Mutational analysis of a minibinder against a putative Verrucomicrobiaceae transposase

The starting design was a 63-residue minibinder that laid its first β-strand alongside a stretch of the target, a putative transposase from Verrucomicrobiaceae (the sequence may represent a single domain). Every structure described here was a computed model, and the binding outcomes were predictions drawn from those models rather than measurements.

Target sequence: MTSSAPGQDSDSPFDPDDKRPVGRHTPAQGVLPTFDGETILWCTVCADSRGDWCAQAEVMNLLHDLWQNHATGWLVGDYLLMPDHLHFFCAPSPNQFFEVERWTAFWKDQFAKRCGNSQWRWQRGLFHHRLRSEQDYHGKMIYMRQNPVRKKLVPDSEFWPWQGRVNVIRW

Starting binder sequence: MFTEEEVKEIGEKLKEFFESKGLEVQVYVQSIRDLRKPGIGREYRIIIFTKDFKPVLRVYLEN

Predicted structure:
Amino acid sequence: MTSSAPGQDSDSPFDPDDKRPVGRHTPAQGVLPTFDGETILWCTVCADSRGDWCAQAEVMNLLHDLWQNHATGWLVGDYLLMPDHLHFFCAPSPNQFFEVERWTAFWKDQFAKRCGNSQWRWQRGLFHHRLRSEQDYHGKMIYMRQNPVRKKLVPDSEFWPWQGRVNVIRW
Amino acid sequence: MFTEEEVKEIGEKLKEFFESKGLEVQVYVQSIRDLRKPGIGREYRIIIFTKDFKPVLRVYLEN
């Protein structure tokens, strides 16, 4: 059984703010995770219907609580919310196996149930990319933190409040 | 060692202090787990911005 297709992942992170033509969002293959710290995914989830509601305290606090306390099949590390999408790193929980797609569907469902706003819905699925090295991890981290600067929302990544860390999962 | 409730109380007291000096701020608290260190407990961040999102103070608390 194959959980992912090796060598098909791109070194460039998926970025919905990249205005160059993009084909279709293609979910990566599932991953058979181990906890020993060797499987870390870089992930992107987009708001449904071109929504721009993500970058606010209520959304961030709900996601942080869900990932820390309720949706623990994968452990979320650093994350950042743009107005219309979310980037995050995650690793599998110890002694548990869940497909990242099923875990994602679960927390999206819980988010919808708890948020109290019928417009706050995520697109189905996610983009995910398996990190191959510490340098790959740090490169994606810099790329993620600079996203609001590239979009001219803030002059420096330290000014963007809609980011955080749920668990320490890095090398 | 701090509890999450104590960290939130620290955040509230910092907000009150800054506002007493005429600086309106937003404060939020994040708890961070490190599963590589079971038994160390949680790390906390208290993050304070002005209403127009300029950073004021970041406090890192380790247990």

Binder residues Gln30 to Asp34 ran past target residues Gln163 to Val168, with additional contacts to His64 and Gln68 on a target helix. Nearby, binder Phe49, Phe53 and Pro55 covered a hydrophobic patch formed by target Phe159, Pro161 and Trp162. Each round mutated the best design so far, termed the parent, and was compared with it. All mutations were in the binder.

Round 1. Leu35Glu was combined with Arg45Tyr. Leu35, in a loop, had rested against target Phe35 and Leu75, while Arg45, on the second strand, lay near the like charge of target Arg165. The pair was predicted to weaken binding and was discarded. No reliable bound arrangement emerged. A carboxylate against hydrophobic side chains may have cost more than any relief of repulsion, although the two mutations were not separated.

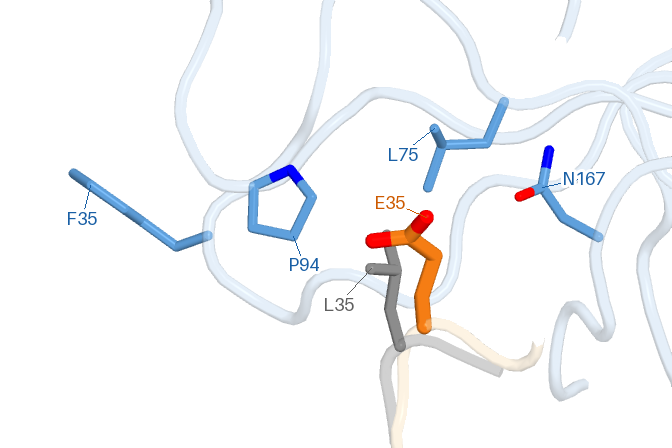
Leu35Glu beside target Phe35, Leu75, Pro94 and Asn167, with the old side chain in gray, the new in orange and target residues in blue. In every panel, a dashed line is a polar contact in that particular model; a bond that most other predictions lack is treated as absent in the text.

Round 2. Pro55Val replaced a loop residue that lay against target Phe159. Predicted binding was essentially unchanged, and the parent was kept. Val55 made no consistent target contact, binder Phe53 left target Pro161 and Trp162, and binder Arg58 lost its hydrogen bond to the backbone of target Glu158. Binder Lys54, however, gained a hydrogen bond to that backbone and a salt bridge with Glu158, which perhaps offset the losses.

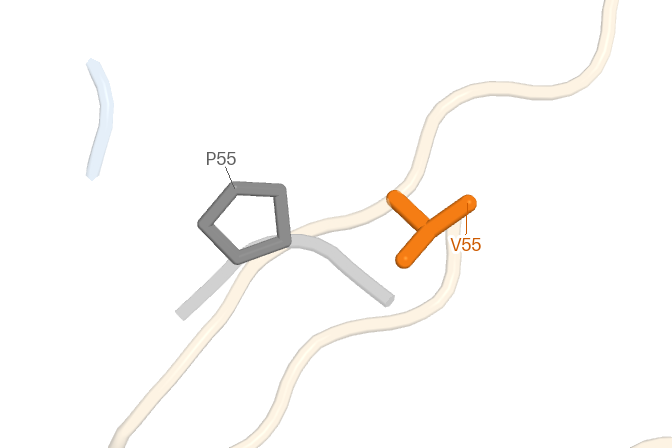
Pro55Val, with the old binder superimposed on the new pose and no target residue near enough to draw.

Round 3. Arg33His altered the first-strand residue whose backbone paired with those of target Val166 and Val168. The predicted effect was strongly negative, and the mutation was dropped. The variant could not be placed on the target with confidence. Histidine offers the same backbone groups, so the parent's contacts did not explain the loss.

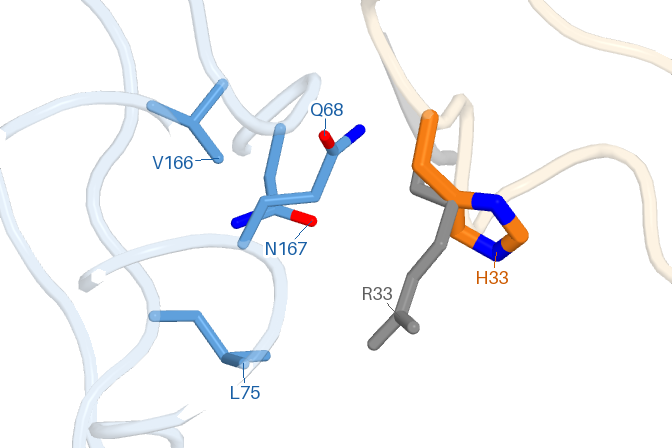
Arg33His with target Gln68, Leu75, Val166 and Asn167.

Round 4. Ile32Leu exchanged one isomer for another where the first strand packed against target Arg165 and Asn167. This was predicted to weaken binding greatly and was not retained. The model gave no dependable pose. Isoleucine branches at its β-carbon, which favors an extended backbone, and moving the branch outward may have disturbed the strand or its fit.

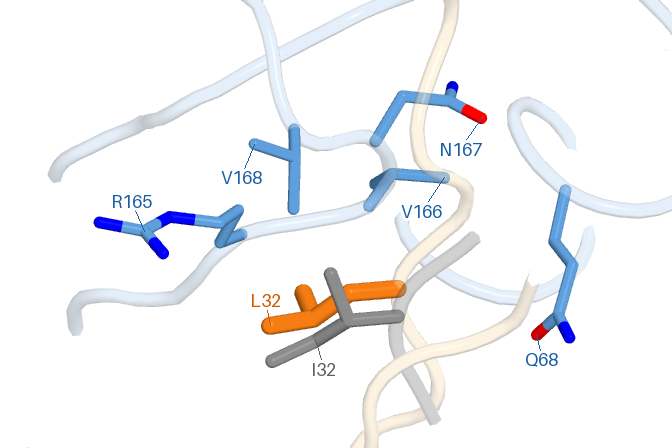
Ile32Leu with target Gln68 and Arg165 to Val168.

Round 5. Gln30Asn and Phe53Tyr were introduced together. Gln30 had leaned on target His64 and hydrogen-bonded to the backbone of target Gln163, and Phe53 had covered target Pro161 and Trp162. A large negative effect was predicted, leaving the parent in place. The binding mode became uncertain, and this round alone could not distinguish the shortened amide from the added hydroxyl as the cause.

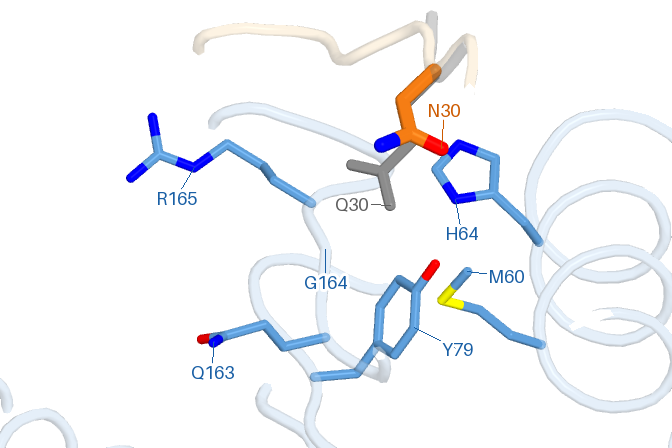
Gln30Asn, with the variant overlaid on the parent's pose, near target Met60, His64, Tyr79 and Gln163 to Arg165.

Round 6. Tyr28Ala removed a first-strand aromatic ring that only grazed target Met60 and Pro161. Binding was predicted to weaken, so Tyr28 stayed. No well-defined complex was obtained. The ring may have contributed more than its light contacts suggested, possibly by supporting the binder's own sheet.

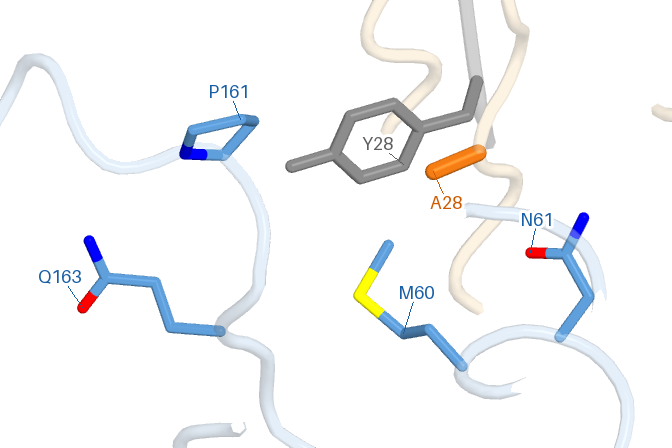
Tyr28Ala with target Met60, Asn61, Pro161 and Gln163.

Round 7. Arg33Tyr, at the backbone pairing with target Val166 and Val168, was accompanied by Phe49Glu, at a second-strand ring that sat on target Phe159 and Pro161. The predicted effect was negative, and neither was carried forward. The variant had no trustworthy pose. A charge on the hydrophobic patch was a plausible liability, but so was the loss of Arg33, given round 3.

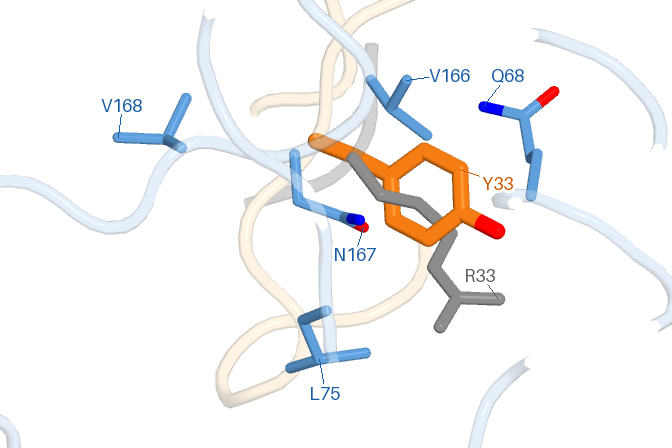
Arg33Tyr, with the variant overlaid on the parent's pose, near target Gln68, Leu75 and Val166 to Val168.

Round 8. Ile32Trp put a large indole in place of the side chain that met target Arg165 and Asn167. The mutation was predicted to weaken binding and was set aside. Its placement on the target was unresolved. Like leucine, tryptophan lacks a β-branch, and its bulk may also have been hard to accommodate.

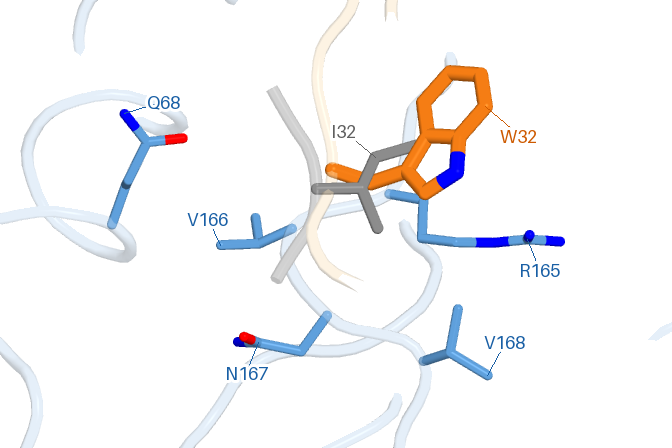
Ile32Trp with target Gln68 and Arg165 to Val168.

Round 9. Gln30Asn was tested alone, shortening the side chain that reached target His64 and the Gln163 backbone. It was predicted to weaken binding severely and was rejected. Again no credible pose was found. This mutation was therefore sufficient for a loss like that of round 5, probably because an amide held one methylene closer to the strand could not reach its partner.

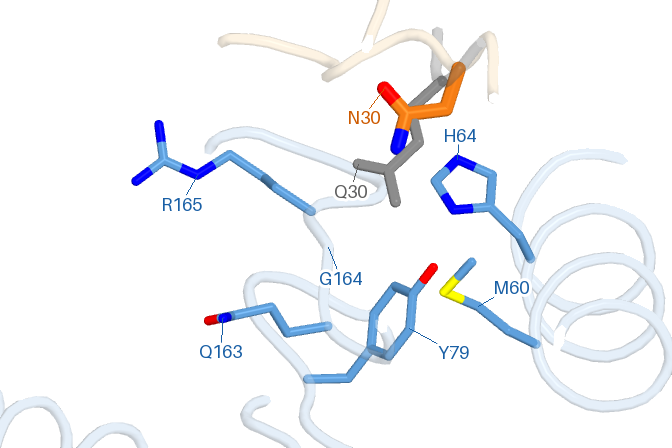
Gln30Asn alone, overlaid on the parent's pose, near target Met60, His64, Tyr79 and Gln163 to Arg165.

Round 10. Ile32Thr placed a smaller, polar residue at the contact with target Arg165 and Asn167. It was predicted to strengthen binding, and the variant became the parent. Thr32 kept that packing and added a hydrogen bond to the Arg165 backbone, while binder Arg33 gained one to Asn167. Threonine apparently preserved the β-branch missing from leucine and tryptophan while supplying a hydroxyl suited to the target's exposed backbone.

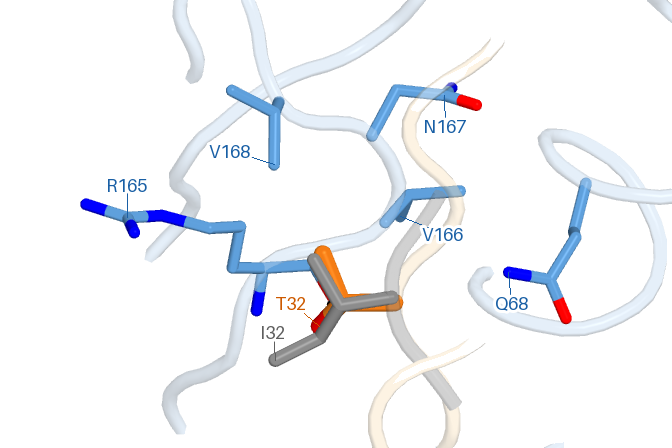
Ile32Thr with target Gln68 and Arg165 to Val168.

Round 11. Ser31Lys was paired with Arg42Leu. Ser31 had hydrogen-bonded through its backbone to target His64 and Gln68, and through its side chain to Gln68, which second-strand Arg42 only brushed. Together they had a negative predicted effect and were not kept. Lys31 retained the backbone bonds but its side chain merely packed on Gln68, and Leu42 made no lasting contact. Binder Gln30 also lost a hydrogen bond to target Tyr79, and binder Arg33 lost its packing and hydrogen bond with Gln68. Either mutation could have loosened this polar network.

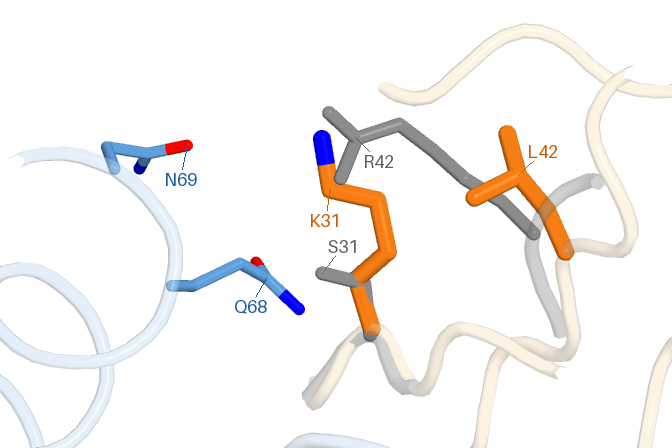
Ser31Lys and Arg42Leu with target Gln68 and Asn69.

Round 12. Tyr28Ala was repeated in the Thr32 parent, where the ring packed against target Ala57 and Trp162. This time the predicted effect was strongly negative, and the tyrosine was again retained. The complex could not be modeled with confidence. The greater penalty was consistent with the ring having become more engaged with the target.

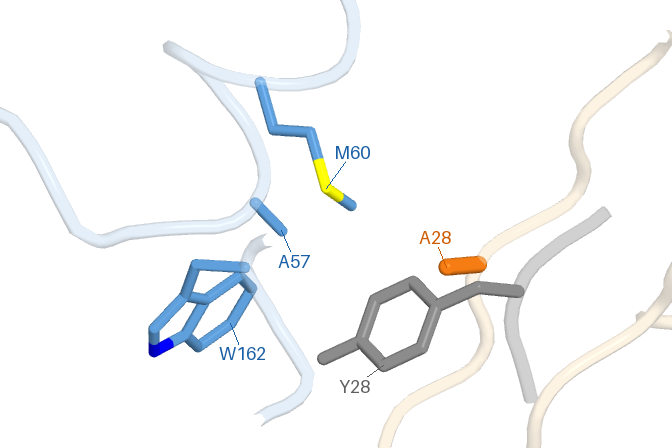
Tyr28Ala with target Ala57, Met60 and Trp162.

Round 13. Thr32Ile reverted the residue that bonded to the target Arg165 backbone and packed on Arg165 and Asn167, while Lys51Pro changed a loop residue with no persistent target contact. The combination was predicted to weaken binding substantially, and the parent stood. No convincing pose remained. Round 10 implied a cost for losing the hydroxyl, and proline may have added strain in the loop, though it was never tested alone.

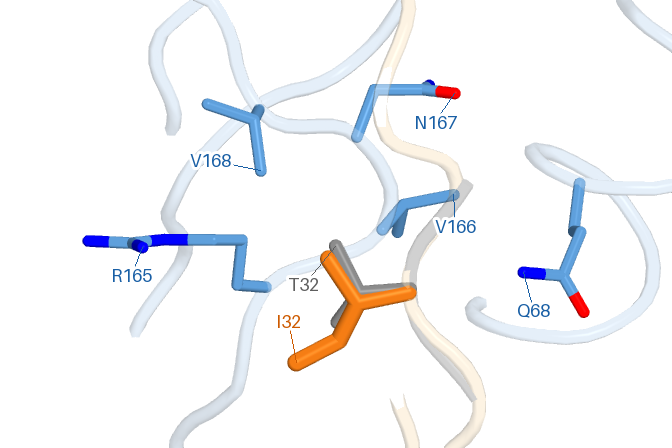
Thr32Ile with target Gln68 and Arg165 to Val168.

Round 14. Ile47Arg lengthened and charged a second-strand residue that had no regular contact with the target. Binding was predicted to strengthen greatly, making this variant the new parent. Arg47 hydrogen-bonded to the backbone of target Pro161 and Gln163, although binder Tyr28 slipped away from target Ala57. The long side chain probably delivered its guanidinium donors to carbonyls that isoleucine could neither reach nor satisfy.

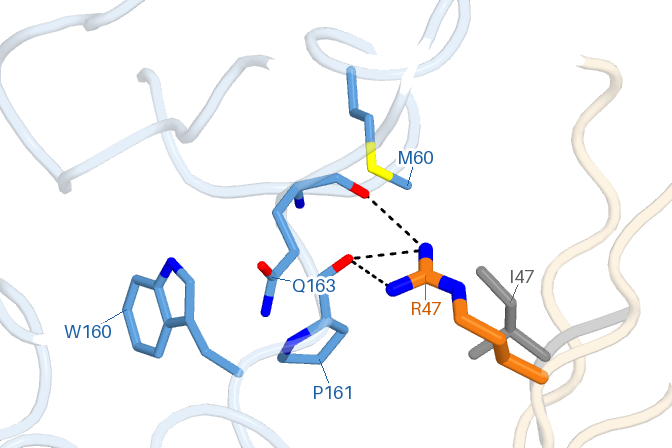
Ile47Arg with target Met60, Trp160, Pro161 and Gln163.

Round 15. Arg36Gln and Arg58Phe were made together. Arg36, in a loop, had lightly touched target Val168 and Arg170, and Arg58, on the third strand, had formed a salt bridge with target Glu158. The predicted effect was positive, and both were carried forward. Gln36 hydrogen-bonded to Arg170 and binder Asp34 gained a salt bridge with it, whereas Phe58 only skimmed Glu158. Removing a positive charge beside Arg170 was a plausible source of the gain, but neither mutation was isolated.

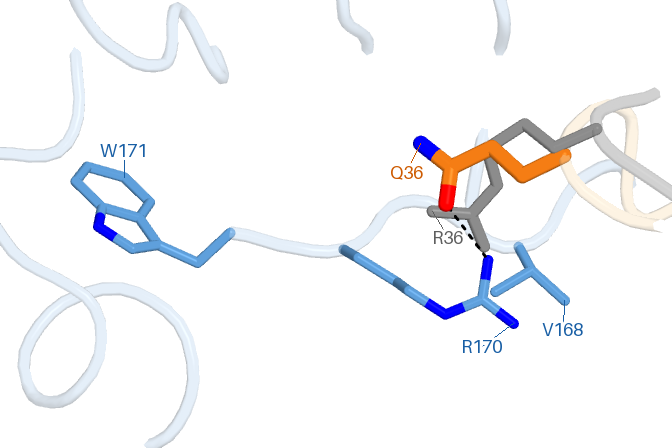
Arg36Gln with target Val168, Arg170 and Trp171.

Round 16. Phe53Val reduced the loop side chain that covered target Pro161 and Trp162. The predicted effect was neutral, so the parent was retained. Val53 still packed on Pro161 but no longer reached Trp162, suggesting that the latter contact added little.

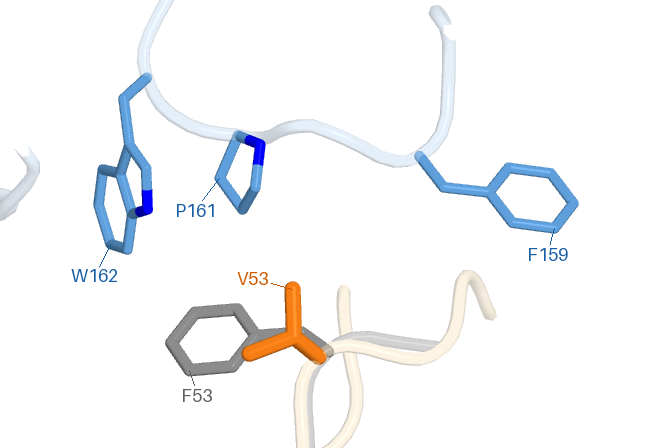
Phe53Val with target Phe159, Pro161 and Trp162.

The best design was thus the product of round 15, carrying Ile32Thr, Arg36Gln, Ile47Arg and Arg58Phe. It was predicted to bind far more strongly than the starting design, and its interface was modeled with confidence.

Final binder sequence: MFTEEEVKEIGEKLKEFFESKGLEVQVYVQSTRDLQKPGIGREYRIRIFTKDFKPVLFVYLEN

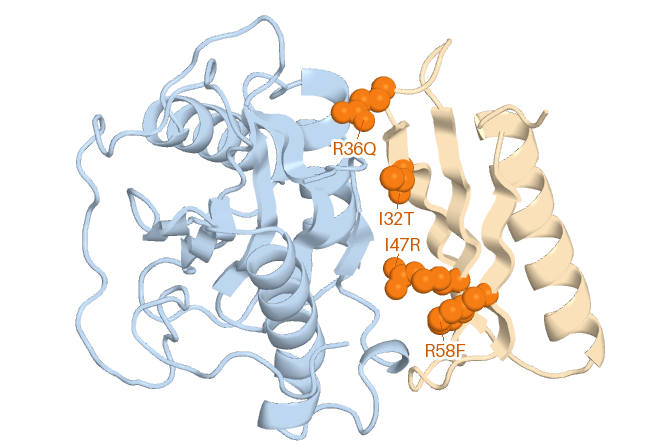
The final complex, with the target in pale blue, the binder in pale orange and side chains that differ from the start as orange spheres.

Overall, the predictions favored a binder that satisfied the exposed backbone of target Pro161 to Val168. This called for a long amide at binder position 30, a small β-branched hydroxyl residue at 32 and a long donor such as arginine at 47. Arginine was also preferred at 33, where its backbone paired with the target and its side chain reached target Gln68 and Asn69 in the final model. Binder Tyr28 was worth keeping beside target Trp162. Evidence from paired mutations more tentatively favored serine at 31, hydrophobic residues at 35 and 49, and a neutral polar residue at 36 that let Asp34 pair with target Arg170. Binder positions 53 and 55 each tolerated valine. The changes to avoid were shortening Gln30, truncating Tyr28, placing leucine or tryptophan at 32, substituting histidine for Arg33 and, less certainly, putting acidic side chains against the target's hydrophobic patches.